The starting design is a helical minibinder of 75 residues, and the modelling finds no settled way for it to sit on its target, the bacterial antirestriction protein ArdA. Every structure and binding effect described here, however plausible, is computed rather than measured.

Target: MTTLYAQPYDISAGGFYFKSKEEYSLKSKSLVNDYGQPVEEFEMQFIDGDSLDCALFAALDVHQGDIEGYFQAVEEWDDTDKIKVIIAVGEAGYRFNISKDSPDRFDVELYECVRMSDLAEQFVAEGLYGVIPETLRNYIDYEAIGRDLSMDYAQVTVDGTPYIYRCA

Starting design: MSRELILKVLERHFKAIDEYAEEVGGGPSVSFFERTANFAVSRVIRLLKIEDKESLDLLEKKKDEKVEKYIEENN

Predicted structure:
Amino acid sequence: MTTLYAQPYDISAGGFYFKSKEEYSLKSKSLVNDYGQPVEEFEMQFIDGDSLDCALFAALDVHQGDIEGYFQAVEEWDDTDKIKVIIAVGEAGYRFNISKDSPDRFDVELYECVRMSDLAEQFVAEGLYGVIPETLRNYIDYEAIGRDLSMDYAQVTVDGTPYIYRCA
Amino acid sequence: MSRELILKVLERHFKAIDEYAEEVGGGPSVSFFERTANFAVSRVIRLLKIEDKESLDLLEKKKDEKVEKYIEENN
């Protein structure tokens, strides 16, 4: 359940909490200030929900025009898509139009690990460096491989979870 | 910035919390209510650009009273 707050810029009006685009539309259309004037402009604030959805809200810099797209993303995107958008937009600075774009527009390699040497171990185990004779496996310098990987990959923490990523 | 304006704006934000609390089945937890009341104070401070100690103390006092009332009503 995701709860947002619509804060009027007009100090003569109170804001409201909402949990859906329908509720936002209903409450925003009926809001008047102390002088009976319609209130049309709001700052959007994240109040409660999954911490990953909070991170997505922040990375997208959600404003009142984004409400429909944001709730659709919260409901329809899996965690991987949310994390990729958070990284591409929030860390790498790519632009994203929540009304037109999908997470698929970003080619983000994503690995849940802390150190580049951890990624190196994973790549070796997956065979990306070919078949390694059993007698040599204990001599692999994963730190050296990790240093080479650092030329293309970056570290980030999203919602308390460490990732290593590369944007294509 | 008059005390009356500060309290009027704060009461408006507290009313929004009360309306939200009525929409939540069983009412929100005390922890959630207190967090939301703290956010309401922060909103008023930012909107009115409050910097003076007396106004900040007033807001904190009213928030504490609001939370205490909620605790009494939900025990």

Each mutant is made from the best design so far, called the parent, and compared with it. All changes are in the binder.

Against the target, the L47M mutant is predicted to perform about on par with the parent. Met47, in helix 2, rests against target Ile11, a reasonable hydrophobic pairing, but the parent's placement is too uncertain to say what leucine does there. The change is not kept.

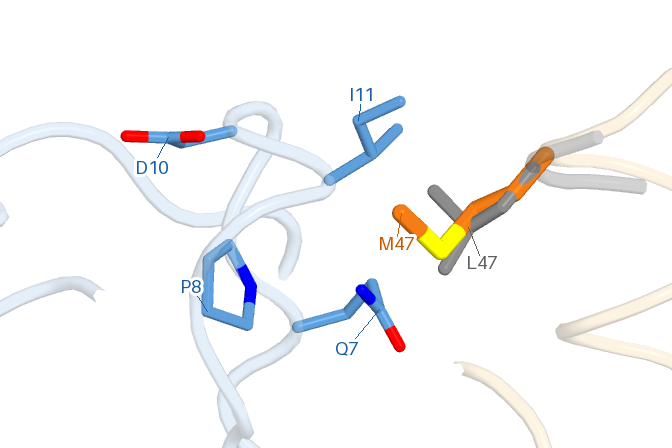
L47M near target Gln7, Pro8, Asp10 and Ile11, with the old side chain in gray, the new one in orange and target residues in blue. Here and below, any dashes link polar atoms that lie close in one sampled model; only those that persist from model to model count as bonds in the text.

The binder with P28F is expected to bind more avidly than the parent. The complex now has a defined arrangement, yet Phe28, in a loop, makes no lasting contact with the target, so its contacts do not explain the gain. Perhaps replacing the rigid proline lets the helices settle differently. This mutant becomes the parent.

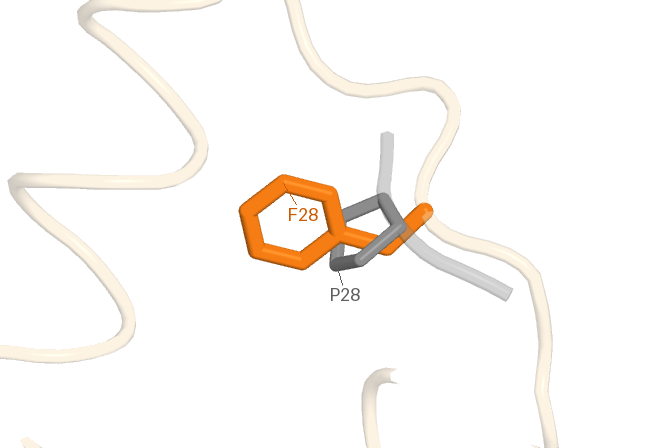
P28F, with no target residue close enough to be drawn.

Basically, R43K pushes predicted binding downward. In the parent, Arg43 of helix 2 lies against target Tyr5 and Gln45 and hydrogen bonds to target Tyr17. With lysine, the binder cannot be placed reliably. Since the charge is preserved, arginine's reach and flat, hydrogen-bonding guanidinium group probably matter.

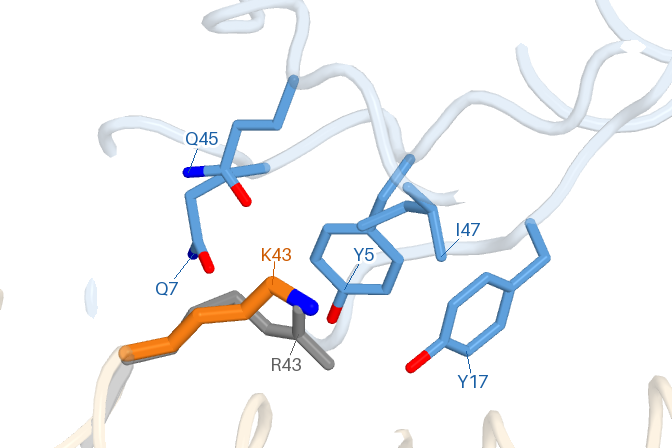
R43K with target Tyr5, Gln7, Tyr17, Gln45 and Ile47.

Modelling suggests that, with L48D, the binder loses a great deal of affinity. Leu48 in helix 2 sits against target Ile11, whereas the aspartate mutant has no clear binding mode. A carboxylate is costly to take out of water, and a hydrophobic neighbour likely offers nothing in return.

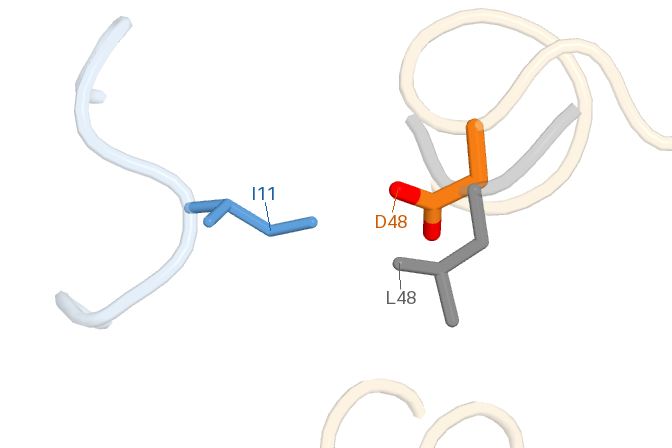
L48D beside target Ile11.

Here is what L48F does to this binder: it lowers predicted affinity. The leucine contact with target Ile11 again gives way to an uncertain placement, although the penalty is smaller than with aspartate. Hydrophobicity alone seems insufficient, and the bulky ring may fit poorly.

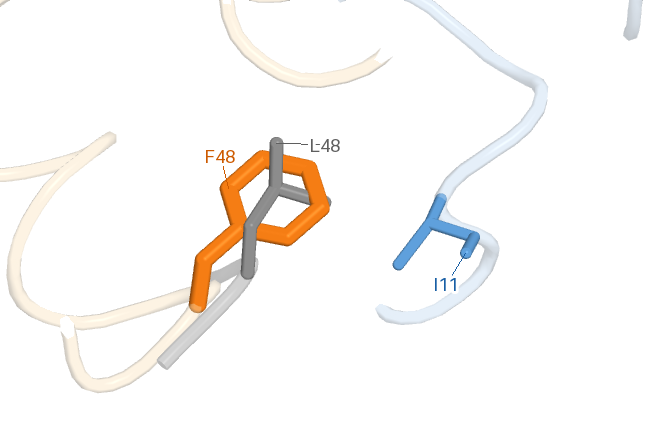
L48F beside target Ile11.

When L48P is introduced, the modelled complex is much weaker. The leucine that meets target Ile11 is gone, and no dependable arrangement emerges. Proline also lacks the backbone NH that a helix uses for hydrogen bonding, so it may distort helix 2.

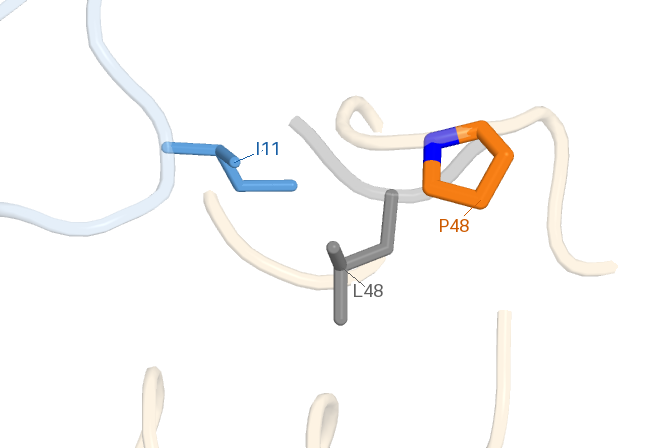
L48P laid onto the parent's pose, beside target Ile11.

Against the target, the T36R mutant is computed to perform far worse than the parent. Thr36 of helix 2 touches target Tyr17, and with arginine the binder finds no consistent seat. The long side chain, its positive charge or both may be unsuitable here.

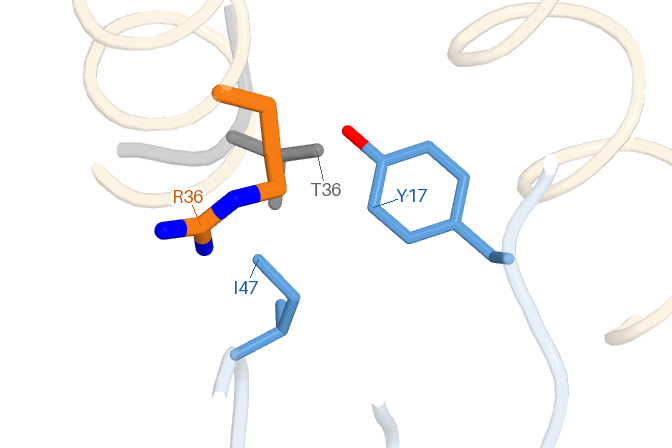
T36R with target Tyr17 and Ile47.

The binder with A16Y is expected to bind far less avidly than the parent. Ala16 in helix 1 lies against target Tyr17, while the mutant's position on the target is unresolved. A space that suits a methyl group probably cannot hold a phenol ring. The parent still carries P28F alone.

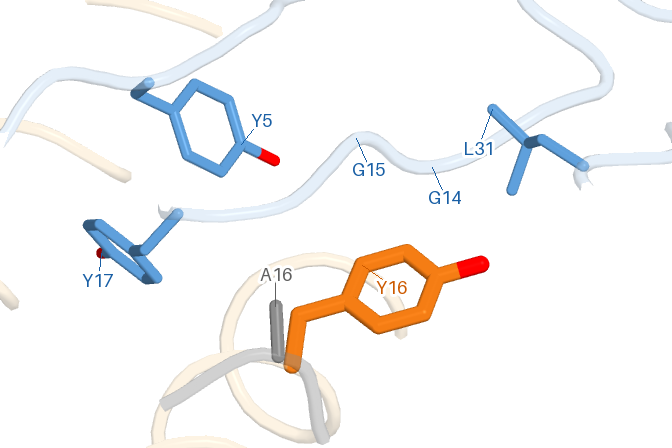
A16Y with target Tyr5, Gly14, Gly15, Tyr17 and Leu31.

H13Q pushes predicted binding upward. His13 in helix 1 hydrogen bonds to target Gln7, and Gln13 keeps that partner while also bonding to target Tyr5. Its flexible amide, both donor and acceptor, seems well suited to bridging them, even though binder Arg43 loses its bond to target Tyr17. The parent is now P28F/H13Q.

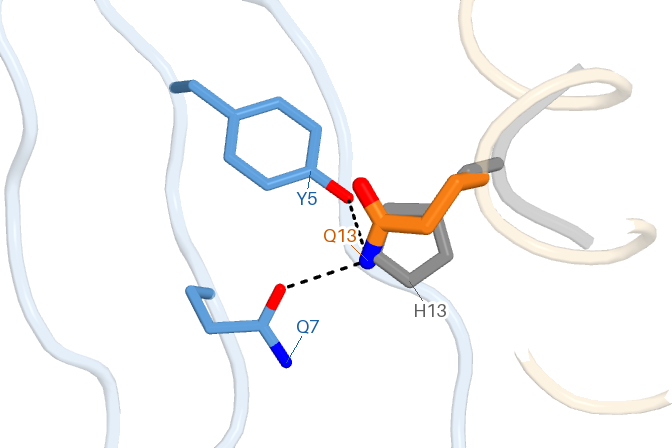
H13Q with target Tyr5 and Gln7.

Modelling suggests that, with L47M on this new parent, the binder roughly retains its affinity. Leu47 contacts target Gln7 and Ile11, and methionine keeps only Ile11. The contact with Gln7 therefore looks dispensable, but methionine offers no advantage and leucine stays.

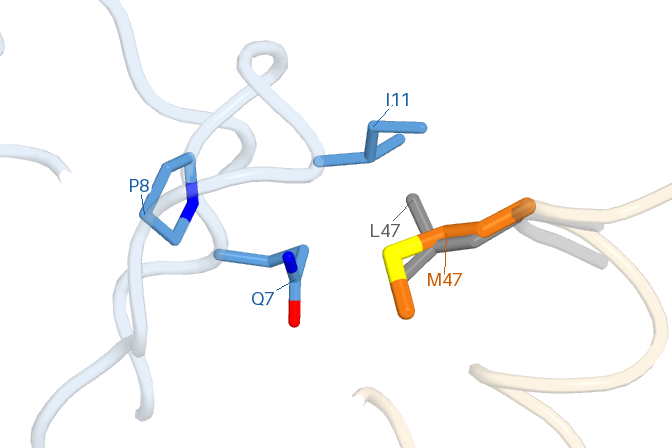
L47M with target Gln7, Pro8 and Ile11.

Here is what I17N does: it sharply lowers predicted affinity. Ile17 in helix 1 presses against target Tyr17, and the asparagine mutant lacks a well-defined complex. A short polar amide is presumably a poor substitute for hydrocarbon beside the ring, and asparagine is also less favorable in a helix.

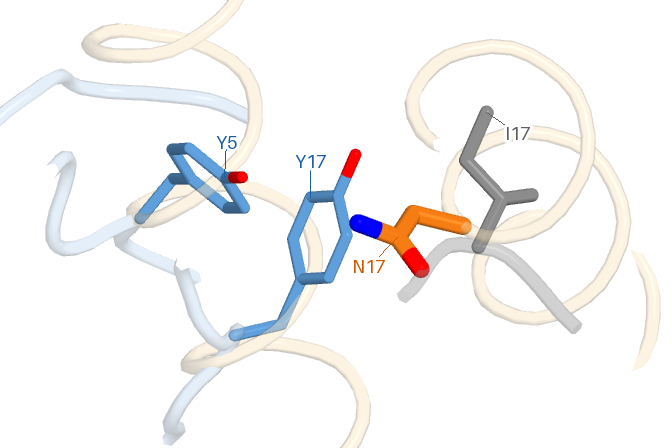
I17N laid onto the parent's pose, with target Tyr5 and Tyr17.

When I17M is introduced, the modelled complex is essentially no different in strength. Methionine meets target Tyr17 as isoleucine does, and binder Arg43 regains its hydrogen bond to that tyrosine. Taken with the asparagine result, this suggests that position 17 needs nonpolar character more than an exact shape. Ile17 is retained.

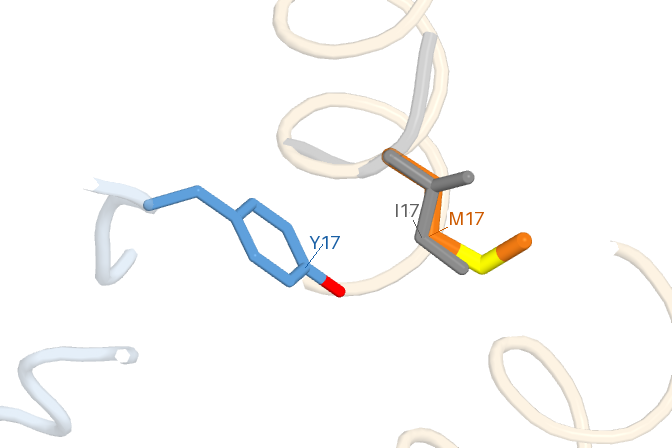
I17M beside target Tyr17.

Against the target, the L48E mutant is predicted to perform far worse than the parent. Leu48 only grazes target Ile11 in this parent, yet glutamate leaves the binder without a reliable placement. So light a contact hardly explains the loss, and leucine may also support the binder's own fold.

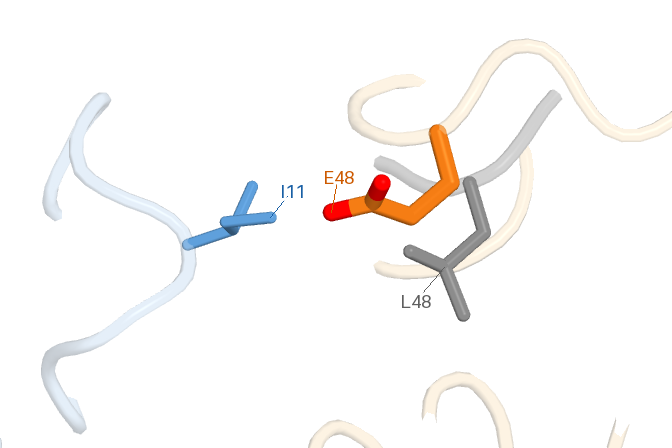
L48E beside target Ile11.

The binder with V9L is expected to bind about as avidly as the parent. Either side chain at this helix 1 position just brushes target Ile11. Elsewhere, binder Ala16 loses contact with target Tyr17, and binder Leu47 with target Gln7, at no evident cost. Position 9 seems peripheral, and valine stays.

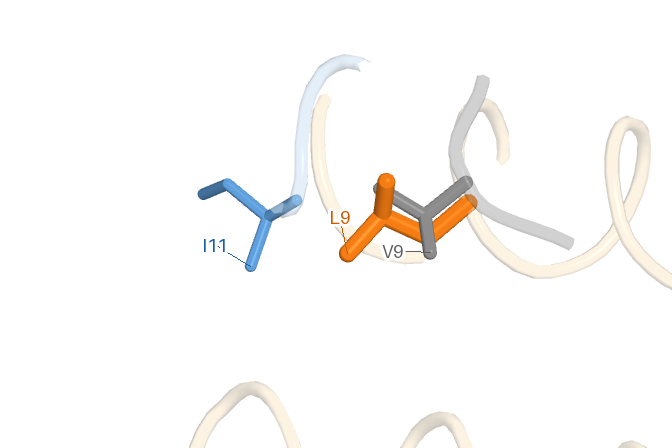
V9L beside target Ile11.

Basically, Q13E pushes predicted binding downward. Glutamate keeps the hydrogen bond to target Tyr5 but loses the one to target Gln7. Binder Leu47 also parts from Gln7, while binder Arg43 recovers its bond to target Tyr17. Glutamine and histidine can both donate a hydrogen bond and a carboxylate cannot, which may explain the loss, though the new charge could contribute.

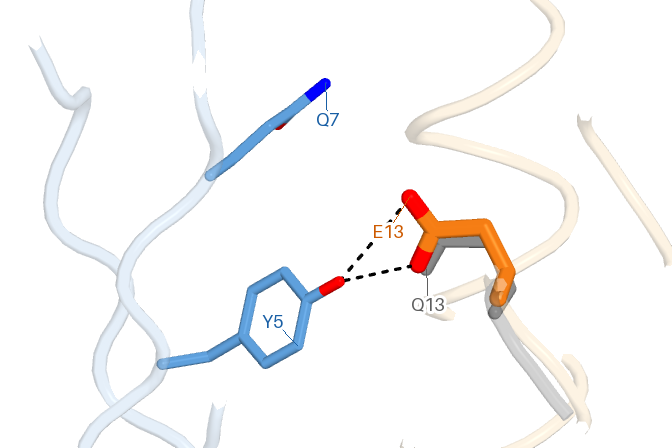
Q13E with target Tyr5 and Gln7.

Modelling suggests that, with A16G, the binder keeps about the same affinity. Alanine's contact with target Tyr17 dwindles to a faint touch, binder Ile17 loses contact with that ring, and binder Arg43 comes to rest against target Gln7. Position 16 apparently tolerates shrinking far better than a large increase in size. The parent keeps alanine.

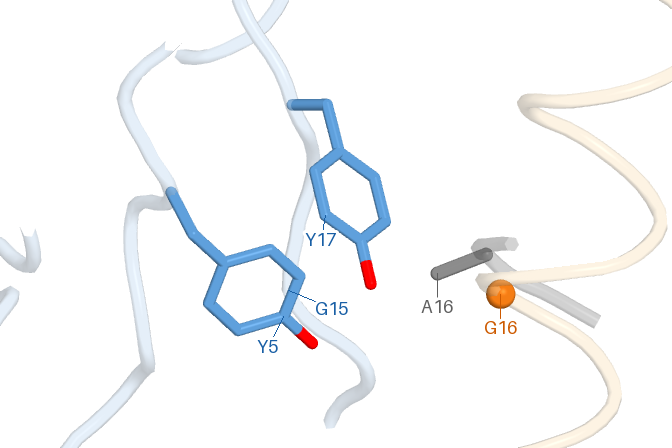
A16G with target Tyr5, Gly15 and Tyr17.

Here is what T36E does: it greatly raises predicted affinity. Like threonine, Glu36 lies against target Tyr17, but it adds a hydrogen bond to it. A carboxylate is a good acceptor for a tyrosine hydroxyl, which plausibly explains the contrast with arginine. The interface also adjusts: binder Ala16 shifts from target Tyr17 to Tyr5, binder Arg35 loses a salt bridge with target Asp48, and binder Leu47 leaves target Gln7. The parent becomes P28F/H13Q/T36E.

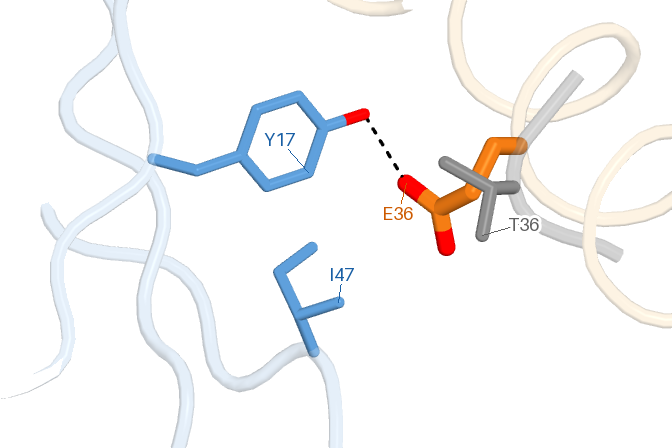
T36E with target Tyr17 and Ile47.

When S29P is introduced, the modelled complex is about as tight as before. Neither serine nor proline at this loop position stays in touch with the target, and any stiffening of the loop brings no apparent benefit. The change is not carried forward.

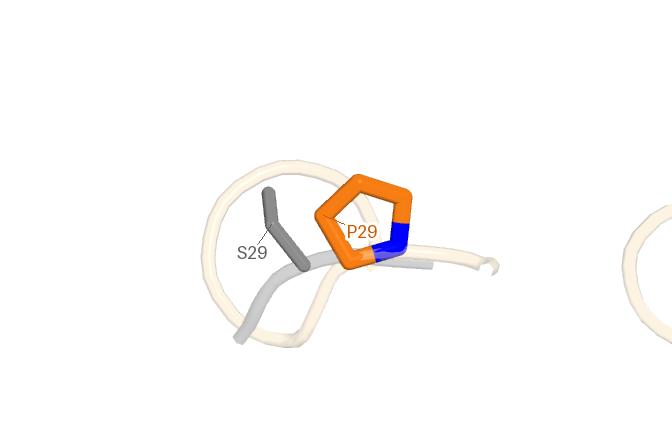
S29P, with no target residue close enough to be drawn.

The best design overall is P28F/H13Q/T36E, which is predicted to bind far better than the starting design and has a confidently modelled interface.

Final design: MSRELILKVLERQFKAIDEYAEEVGGGFSVSFFEREANFAVSRVIRLLKIEDKESLDLLEKKKDEKVEKYIEENN

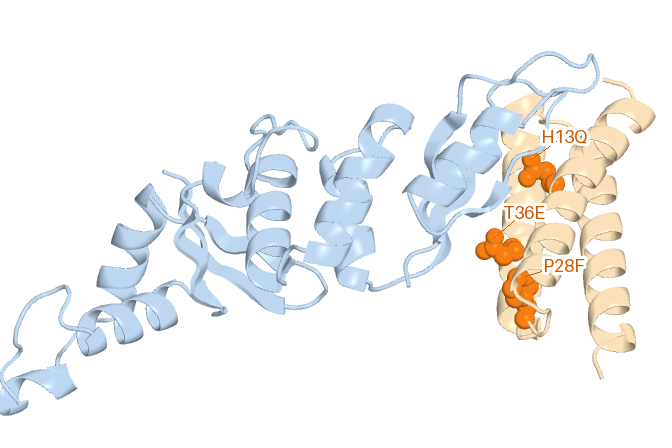
The whole final complex, with the target in pale blue, the binder in pale orange and the side chains changed by P28F/H13Q/T36E as orange spheres.

The predictions favor a binder whose helices 1 and 2 engage target Tyr5, Gln7 and Tyr17 with well-matched polar groups. That means a neutral amide at binder position 13 to bridge Tyr5 and Gln7, glutamate at 36 to bond to Tyr17, and arginine at 43 to lie against Tyr5 and bond to target Gln45. Around these, they favor a small residue at binder position 16, isoleucine or methionine at 17, and, facing target Ile11, leucine or methionine at 47 and leucine at 48. In the loop, phenylalanine is preferred to proline at 28, apparently for indirect reasons.

Other modelled contacts are untested by any mutant. Binder Lys8 and Arg12 form salt bridges with target Asp34, binder Arg46 with target Glu43, and binder Glu23 with target Lys27, although the target's own Glu23 puts a like charge nearby. Binder Arg12 also lies along target Ser12 to Gly14 and bonds to the backbone of Ile11, binder Arg35 bonds to the backbone of target Ile47, and binder Tyr20 meets target Thr3 and Tyr17.

On the binder, the predictions argue against glutamate at 13, a bulky ring at 16, a short polar side chain at 17, arginine at 36, lysine at 43, and an acidic residue, proline or phenylalanine at 48.